# Designing a minibinder for the UPF0102 protein D6850_00035

An aspartate stands on one helix of the target, a single turn from an isoleucine, placing a negative charge beside a greasy surface. The target is the UPF0102 protein D6850_00035 from Roseovarius, or possibly one domain of it, and the binder is a 77-residue miniprotein. All structures and binding effects here come from a prediction model, not from laboratory measurement.

Target sequence: MMTMVLLDPVDGRRAPPVARRARGRRAYNSGLAAEERAVALYTAAGLRLLERRWRGASGEIDLILADGDEIVFAEVKQARTHDAAIASLRPEQMRRIHAAGSEYLERCPNGQLSEVRFDLAVVDGAGRCDIMEGAFSHF

Starting binder: MEIIVRVYKFDKSYYLYIFKNKDKKNNLLMIYKIFIKDNKLELKELWKSGEGPSEKDVKEFISKYSDIIIELMKELE

Predicted structure:
């Protein structure tokens, strides 16, 4: 039996579509293009980019950003549809990202006391980017 | 079990995230895509953790709270 203690509405953030299908084959070859779309959306929302493709001992983090005092670790998923990207989440990957995030925090002024969140940024086949804030923050 | 429920809107689609509420650590249990059909809330499972509750328990929970979830979907619109 599940007892609900909190119900939150969350409006995700979106970038304008930037690429058409005319760039289809070249777009699929560039995880950098998907990351660039996510970075553009984050920076338009006022976040500051700290790292791209940061590699720790436990794994790689696609994007690390600052939202004021909060450190944001983002995984960028590129799939044909938003639903497919969500369905492809793997617990092992999420665990590795969390471990790598903890490693990164050792470099931050507040260390492990930093406020953190773990986002999923989804880029679909039309180049639309949607950010699901905190999608795996408490794994 | 205590849970936290979040309703996300991305593009024109709505998603229901269910987290386990545990000592300020909220583990993601399930993600549904949700939509309204014939004034009823419909759910499509997209992801489920191995520690997630039974589908029957989730359906019973959602049927109890569907009206308030629909209200939140309209608020996001």

The binder's first strand initially pairs with the target's N-terminal stretch, flanked by the binder's helix, while its other strands reach the target's Asp83, Ile86 and nearby residues. Each design changes the binder and is compared with the current lead, the best so far.

## Design 1

Problem: What happens when Phe10 changes to Leu in the first strand, and Leu72 to Gln in the helix?

Solution: Computed binding goes up, making this the current lead. Leu10 keeps the phenylalanine's contacts with target Asp130 and Met132 but leaves His82. Gln72 still meets target Pro9, now lies against Leu6, and uses its amide to hydrogen-bond to the Leu7 backbone. Either change could be responsible.

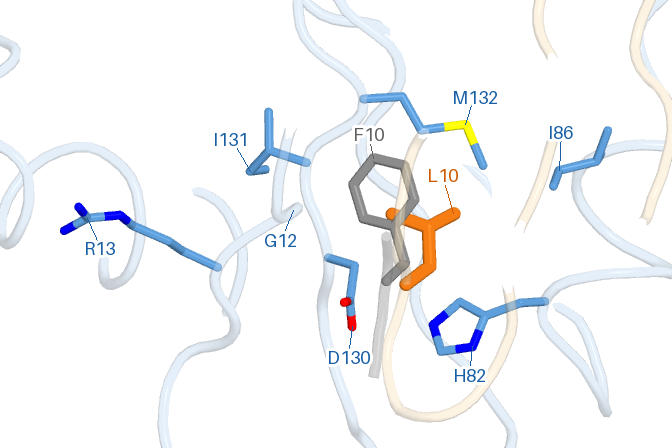
Phe10 to Leu near target His82, Asp130 and Met132, with the old side chain gray, the new one orange and target residues blue. Only one of the repeated predictions is pictured each time, with dashes for its possible hydrogen bonds; only those that persist from model to model count as bonds in the text.

## Design 2

Problem: How do Lys25 to Gly, in a loop, and Trp47 to Phe, in the fourth strand, fare together?

Solution: The pair ranks better and is carried forward. Phe47 cannot make tryptophan's hydrogen bond to the target's Leu89 backbone, but it keeps nonpolar contact with Leu89 and Met94 and adds Pro91. Position 25 only grazes the target, before and after.

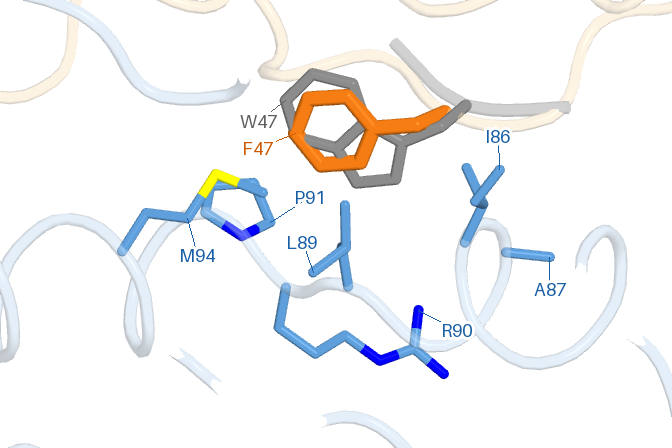
Trp47 to Phe beside target Leu89, Pro91 and Met94.

## Design 3

Problem: What follows from changing Lys9 to Glu and Leu10 to Tyr, both in the first strand?

Solution: Computed binding goes down sharply, and no reliable complex emerges. In the current lead, Lys9 makes backbone bonds with target Val10 and Gly12, and Leu10 rests on Asp130 and Met132. Reversed charge or added bulk might disturb this arrangement.

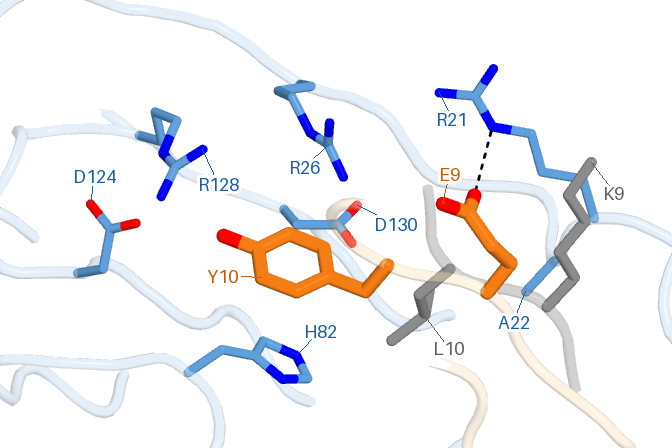
Leu10 to Tyr and Lys9 to Glu, with target Arg21, His82, Arg128 and Asp130.

## Design 4

Problem: What does Phe47 to Asn do?

Solution: It is predicted to be harmless, but no better, so Phe47 stays. The ring's contacts with target Leu89, Pro91 and Met94 give way to hydrogen bonds with the backbone of Ile86, Ala87 and Leu89. A small amide apparently compensates by using the polar atoms beside the nonpolar patch.

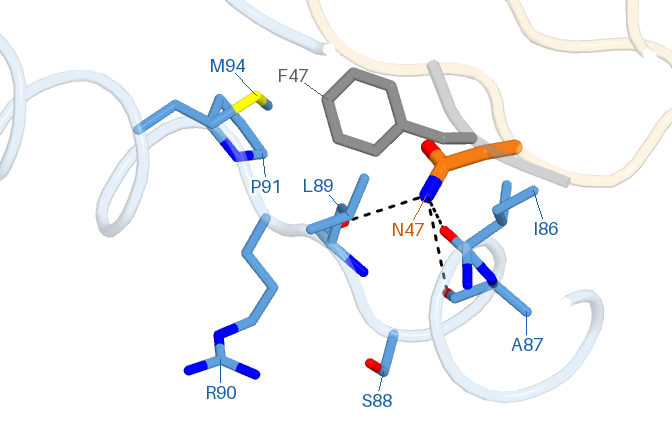
Phe47 to Asn near target Ile86, Ala87 and Leu89.

## Design 5

Problem: How does the first strand respond to changing Tyr8 to Glu?

Solution: The design ranks far worse. Tyrosine lies against target Val10 and Met132 and hydrogen-bonds to the Glu133 backbone, whereas glutamate finds no lasting partner. Binder Arg6 and Val7 also lose their hold on Val10, suggesting that the ring steadies the surrounding strand.

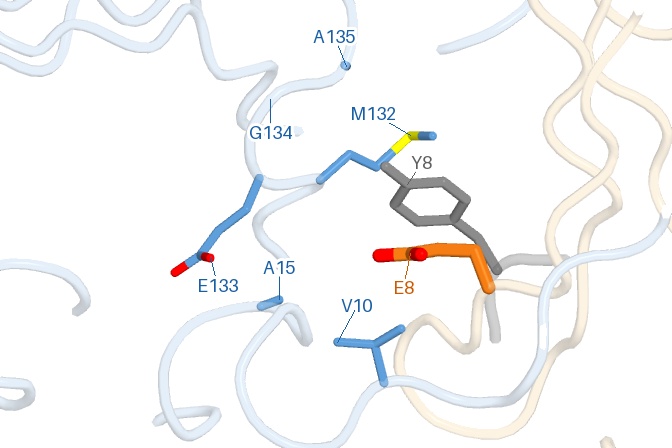
Tyr8 to Glu beside target Val10, Met132 and Glu133.

## Design 6

Problem: What if Phe47 returns to Trp while Gly25 remains?

Solution: The reversal underperforms in silico. Tryptophan regains its bond to the target's Leu89 backbone and keeps Pro91, but here loses Met94. Since both Phe and Asn do better, the larger ring may fit less comfortably. This supports a role for Phe47 in the gain of design 2.

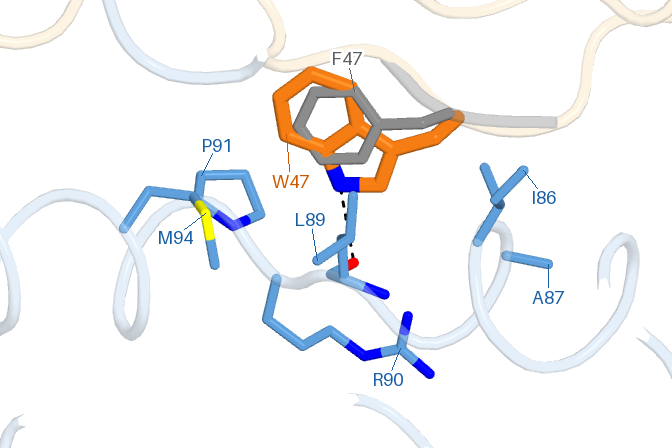
Phe47 to Trp near target Leu89, Pro91 and Met94.

## Design 7

Problem: How does Val5 to Tyr fare alongside Lys9 to Glu, both in the first strand?

Solution: The pair is predicted to impair binding severely, leaving the binder without a dependable placement. Binder Val5 normally touches target Met4 and Leu6, and both positions make backbone bonds to the target. Glu9, shared with design 3, is a suspect but is never tested alone.

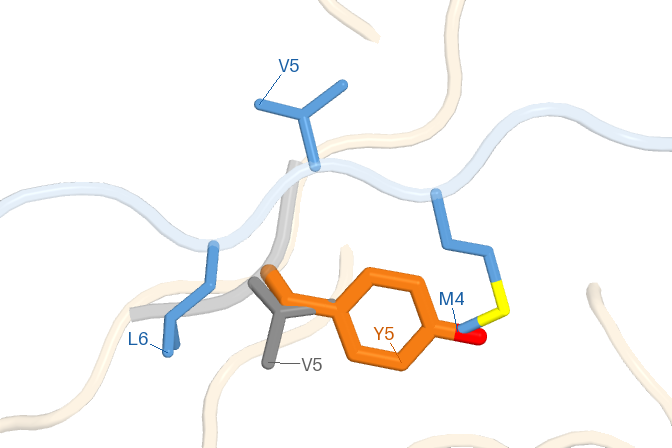
Val5 to Tyr, laid onto the earlier design's pose, with target Met4, Val5 and Leu6.

## Design 8

Problem: What comes of Tyr8 to Ser, with Asp23 to Gly in a loop?

Solution: Computed binding goes down. Serine hydrogen-bonds to the target's Val10 backbone but gives up the ring's contacts with Val10 and Met132 and its bond to Glu133. Position 23 has no stable partner either way, so losing the ring is the likelier cause.

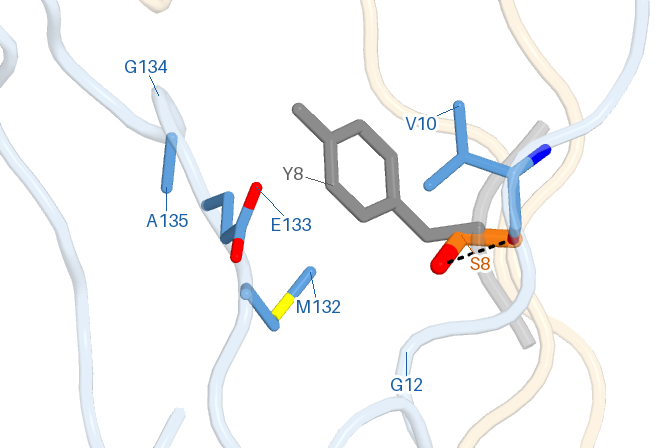
Tyr8 to Ser near target Val10, Met132 and Glu133.

## Design 9

Problem: In the helix, what is the effect of Gln72 to Tyr?

Solution: The change is predicted to be harmful. Tyrosine preserves the contacts with target Leu6 and Pro9 but not the hydrogen bond to the Leu7 backbone. A flexible amide probably reaches that backbone more easily than a hydroxyl on a rigid ring.

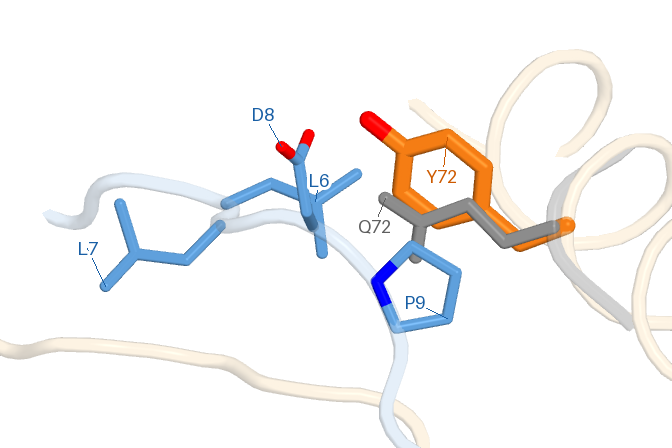
Gln72 to Tyr beside target Leu6, Leu7 and Pro9.

## Design 10

Problem: What happens when Lys33, in the third strand, changes to Tyr?

Solution: The design ranks far worse, with no trustworthy binding arrangement. Lysine lies along target Asp83 and forms a salt bridge with it. Neutral tyrosine cannot supply that charge pairing, which plausibly explains the loss, although its bulk may also matter.

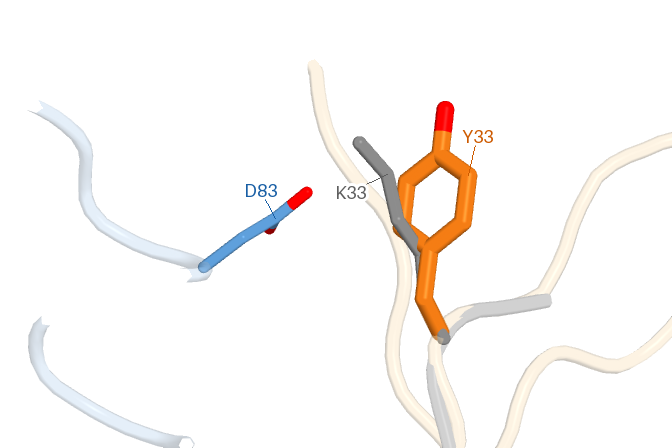
Lys33 to Tyr, laid onto the earlier design's pose, with target Asp83.

## Design 11

Problem: And Leu46 to Phe, in the fourth strand?

Solution: Computed binding goes down steeply, and the docking becomes uncertain. Leucine sits against target Asp83 and Ile86. Phenylalanine is also nonpolar, so shape is the likely issue: a broad, flat ring may not fit where a branched chain does.

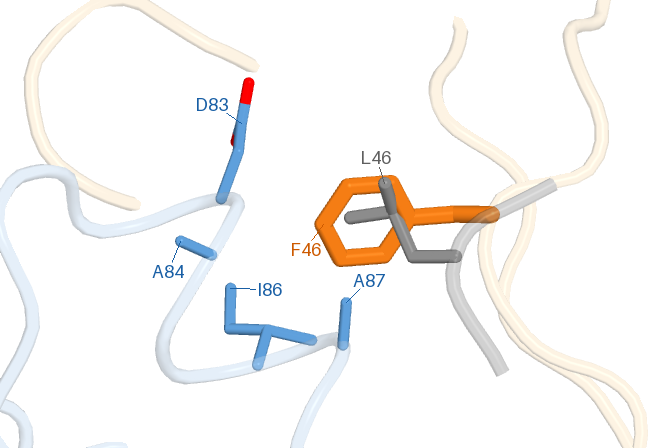
Leu46 to Phe near target Asp83, Ile86 and Ala87.

## Design 12

Problem: What does Ile69 to Trp do in the helix?

Solution: It underperforms in silico. Isoleucine rests on target Leu6, which tryptophan only brushes. Binder Ile68 also loses Leu6, and Gln72 loses its hydrogen bond. The bulky ring may push the target's tail aside, and new contacts at target His138 and Phe139 apparently do not compensate.

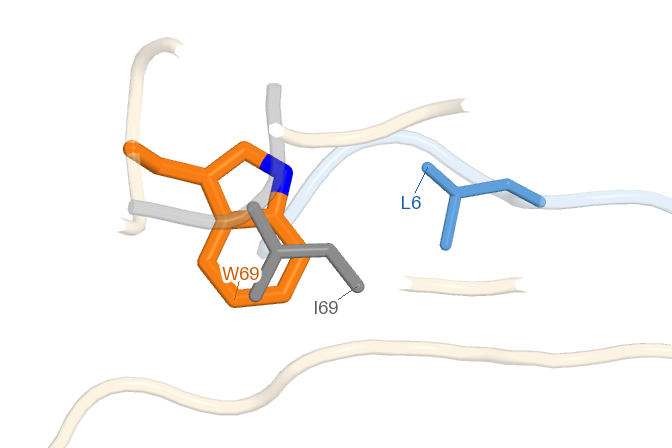
Ile69 to Trp beside target Leu6, with the old binder laid onto the new pose.

## Design 13

Problem: Back in the first strand, how does Val5 to Arg fare?

Solution: Computed binding goes up greatly, and this becomes the current lead. Valine touches target Met4 and Leu6 and makes backbone bonds with Val5 and Leu7. Arginine drops those bonds and lies against Met4 and Leu7, presumably through its hydrocarbon stem.

The binder also shifts. Its Ile3 releases the target's N-terminus, its Ile4 and Arg6 engage target His138, and the backbone of its Asp11 bonds to target Asp130. Arg5 forms no salt bridge, so the gain may come from this repositioning.

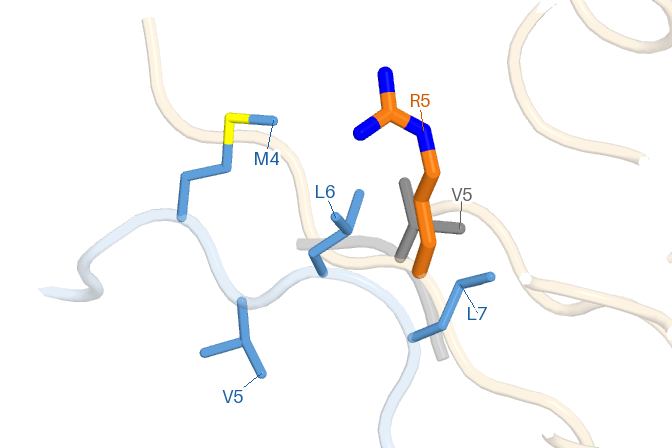
Val5 to Arg beside target Met4, Leu6 and Leu7.

## Design 14

Problem: What follows from Asp11 to Ser, in the loop after the first strand?

Solution: The change is predicted to be very harmful. Asp11 forms a salt bridge with target Arg128, and its backbone bonds to Asp130. Serine loses both and only skims the surface, suggesting that the negative charge secures this loop.

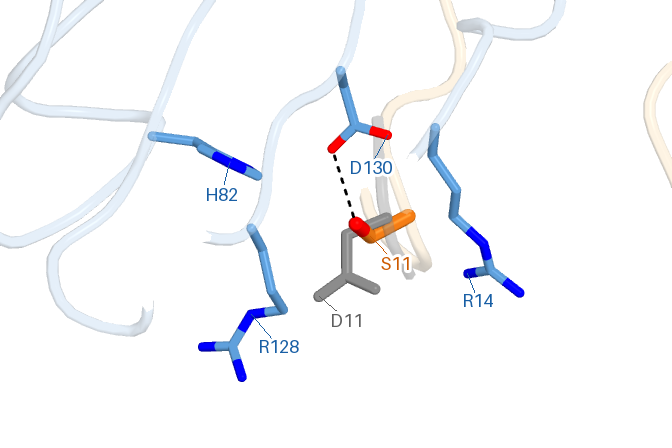
Asp11 to Ser near target Arg14, Arg128 and Asp130.

## Design 15

Problem: How do Glu2 to Trp, in the first strand, and Leu46 to Tyr fare together?

Solution: They rank far worse, and the model cannot place the binder reliably. Glu2 has no regular partner to lose, whereas Leu46 meets target Asp83 and Ile86. Together with design 11, this points toward the ring at position 46, without clearing Trp2.

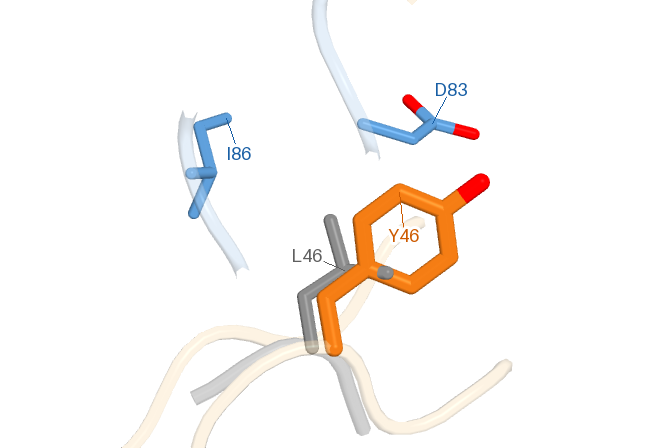
Leu46 to Tyr, laid onto the earlier design's pose, with target Asp83 and Ile86.

## Design 16

Problem: What about Val7 to Met and Tyr17 to Ile, in the first and second strands?

Solution: Computed binding stays about level, and the current lead stands. Position 7, previously just grazing target Asp8, gains a backbone bond with Val10. Ile17 keeps target Ala135 and adds Met132 but lacks tyrosine's bond to the Ala135 backbone. Binder Arg6 also releases His138, so gains and losses may cancel.

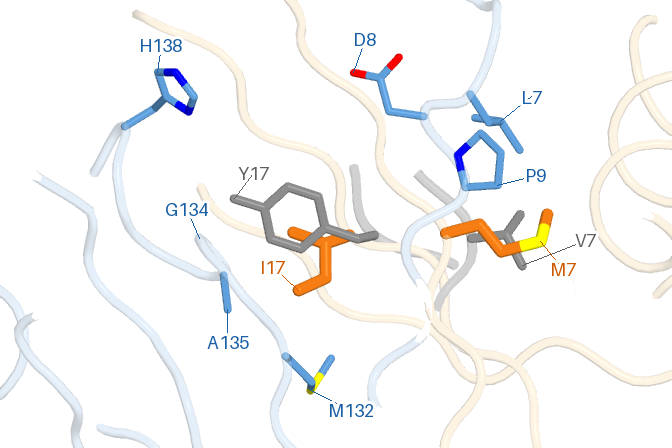
Tyr17 to Ile and Val7 to Met, with target Asp8, Met132 and Ala135.

## Design 17

Problem: What if Asp11 to Ser comes with Ile68 to Glu in the helix?

Solution: The pair is predicted to impair binding. Ser11 again lacks the salt bridge to target Arg128, and charged Glu68 abandons isoleucine's contact with target Leu7. The drop is milder than with Ser11 alone. The backbone bond to Asp130 survives here, but the contacts do not fully explain the difference.

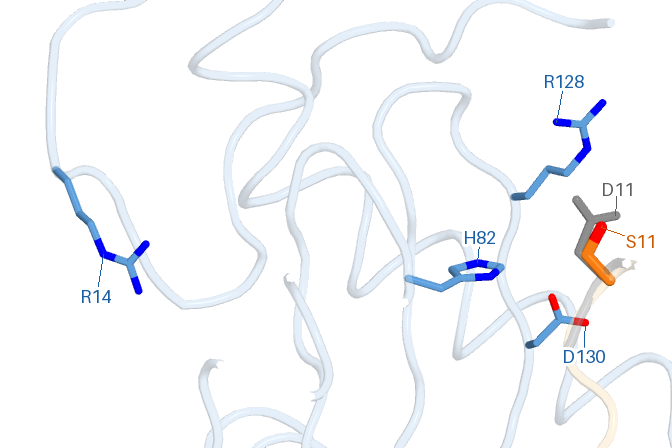
Asp11 to Ser with target Arg14, His82, Arg128 and Asp130.

## Design 18

Problem: What results from Arg6 to Tyr in the first strand, together with Gln72 to Tyr?

Solution: This design ranks worse. The binder shifts, and Tyr6 keeps a hydrogen bond to target His138 while adding contacts with Val5, Pro9 and Val10. Tyr72 loses glutamine's contact with target Leu7. Tyr72 also underperforms alone in design 9, so the effect of Tyr6 remains unclear.

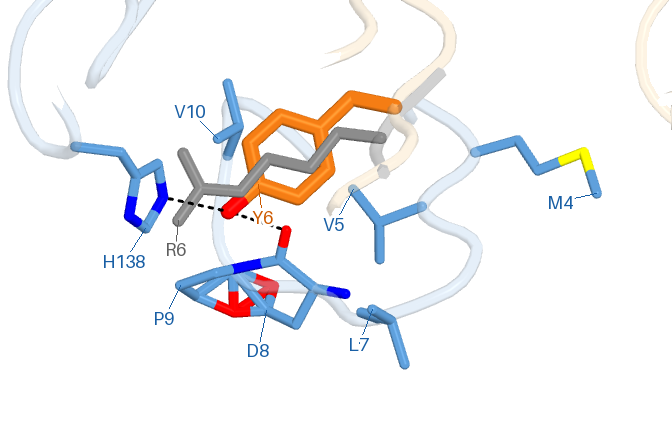
Arg6 to Tyr near target Val5, Pro9, Val10 and His138.

## Design 19

Problem: How do Ile4 to Val and Tyr15 to Leu, in the first and second strands, fare?

Solution: Computed binding goes down heavily, with no convincing complex. Ile4 touches target His138, while Tyr15 hydrogen-bonds to Asp83 and rests on Ile86. Leucine has no hydroxyl for that bond, a plausible cause, though the shorter Val4 may contribute.

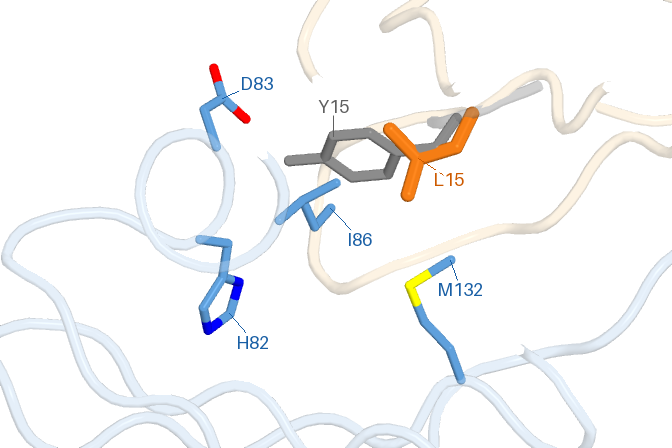
Tyr15 to Leu, laid onto the earlier design's pose, with target His82, Asp83 and Ile86.

## The resulting binder

Design 13 is the overall best, ranking far better than the start with a confidently predicted interface. It carries Val5 to Arg, Phe10 to Leu, Lys25 to Gly, Trp47 to Phe and Leu72 to Gln.

Final binder: MEIIRRVYKLDKSYYLYIFKNKDKGNNLLMIYKIFIKDNKLELKELFKSGEGPSEKDVKEFISKYSDIIIEQMKELE

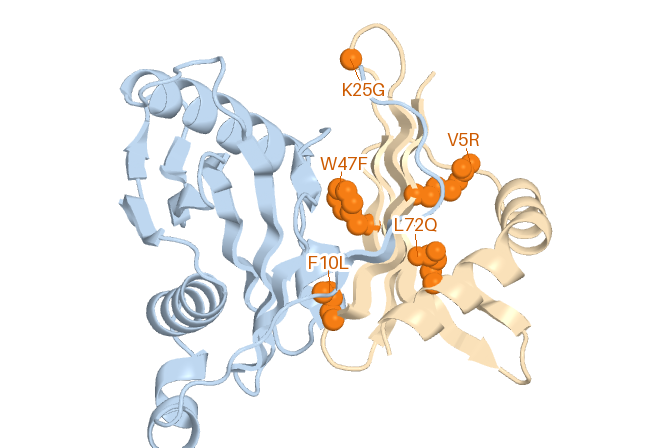
The final complex, with the target pale blue, the binder pale orange and side chains that differ from the start as orange spheres.

## What this target wants

The predictions favor complementary charges on the binder: Lys33 for target Asp83, and Asp11 for target Arg128. Around Asp83 and Ile86, they also favor a branched Leu46 and, less certainly, the ring and hydroxyl of Tyr15.

In the first strand, they favor Arg5 beside target Met4 and Leu7, and Tyr8 to combine nonpolar contact at Val10 and Met132 with a bond to the Glu133 backbone. Along the target's tail, Ile69 and Gln72 are preferred to the aromatics tried. Position 47 accepts either Phe against the nonpolar patch or Asn bonding to the nearby backbone.

The predictions disfavor rings at binder positions 33, 46, 69 and 72, tryptophan at 47, and the loss of Tyr8 or Asp11. Glu9 also warrants caution, though it appears only alongside other changes.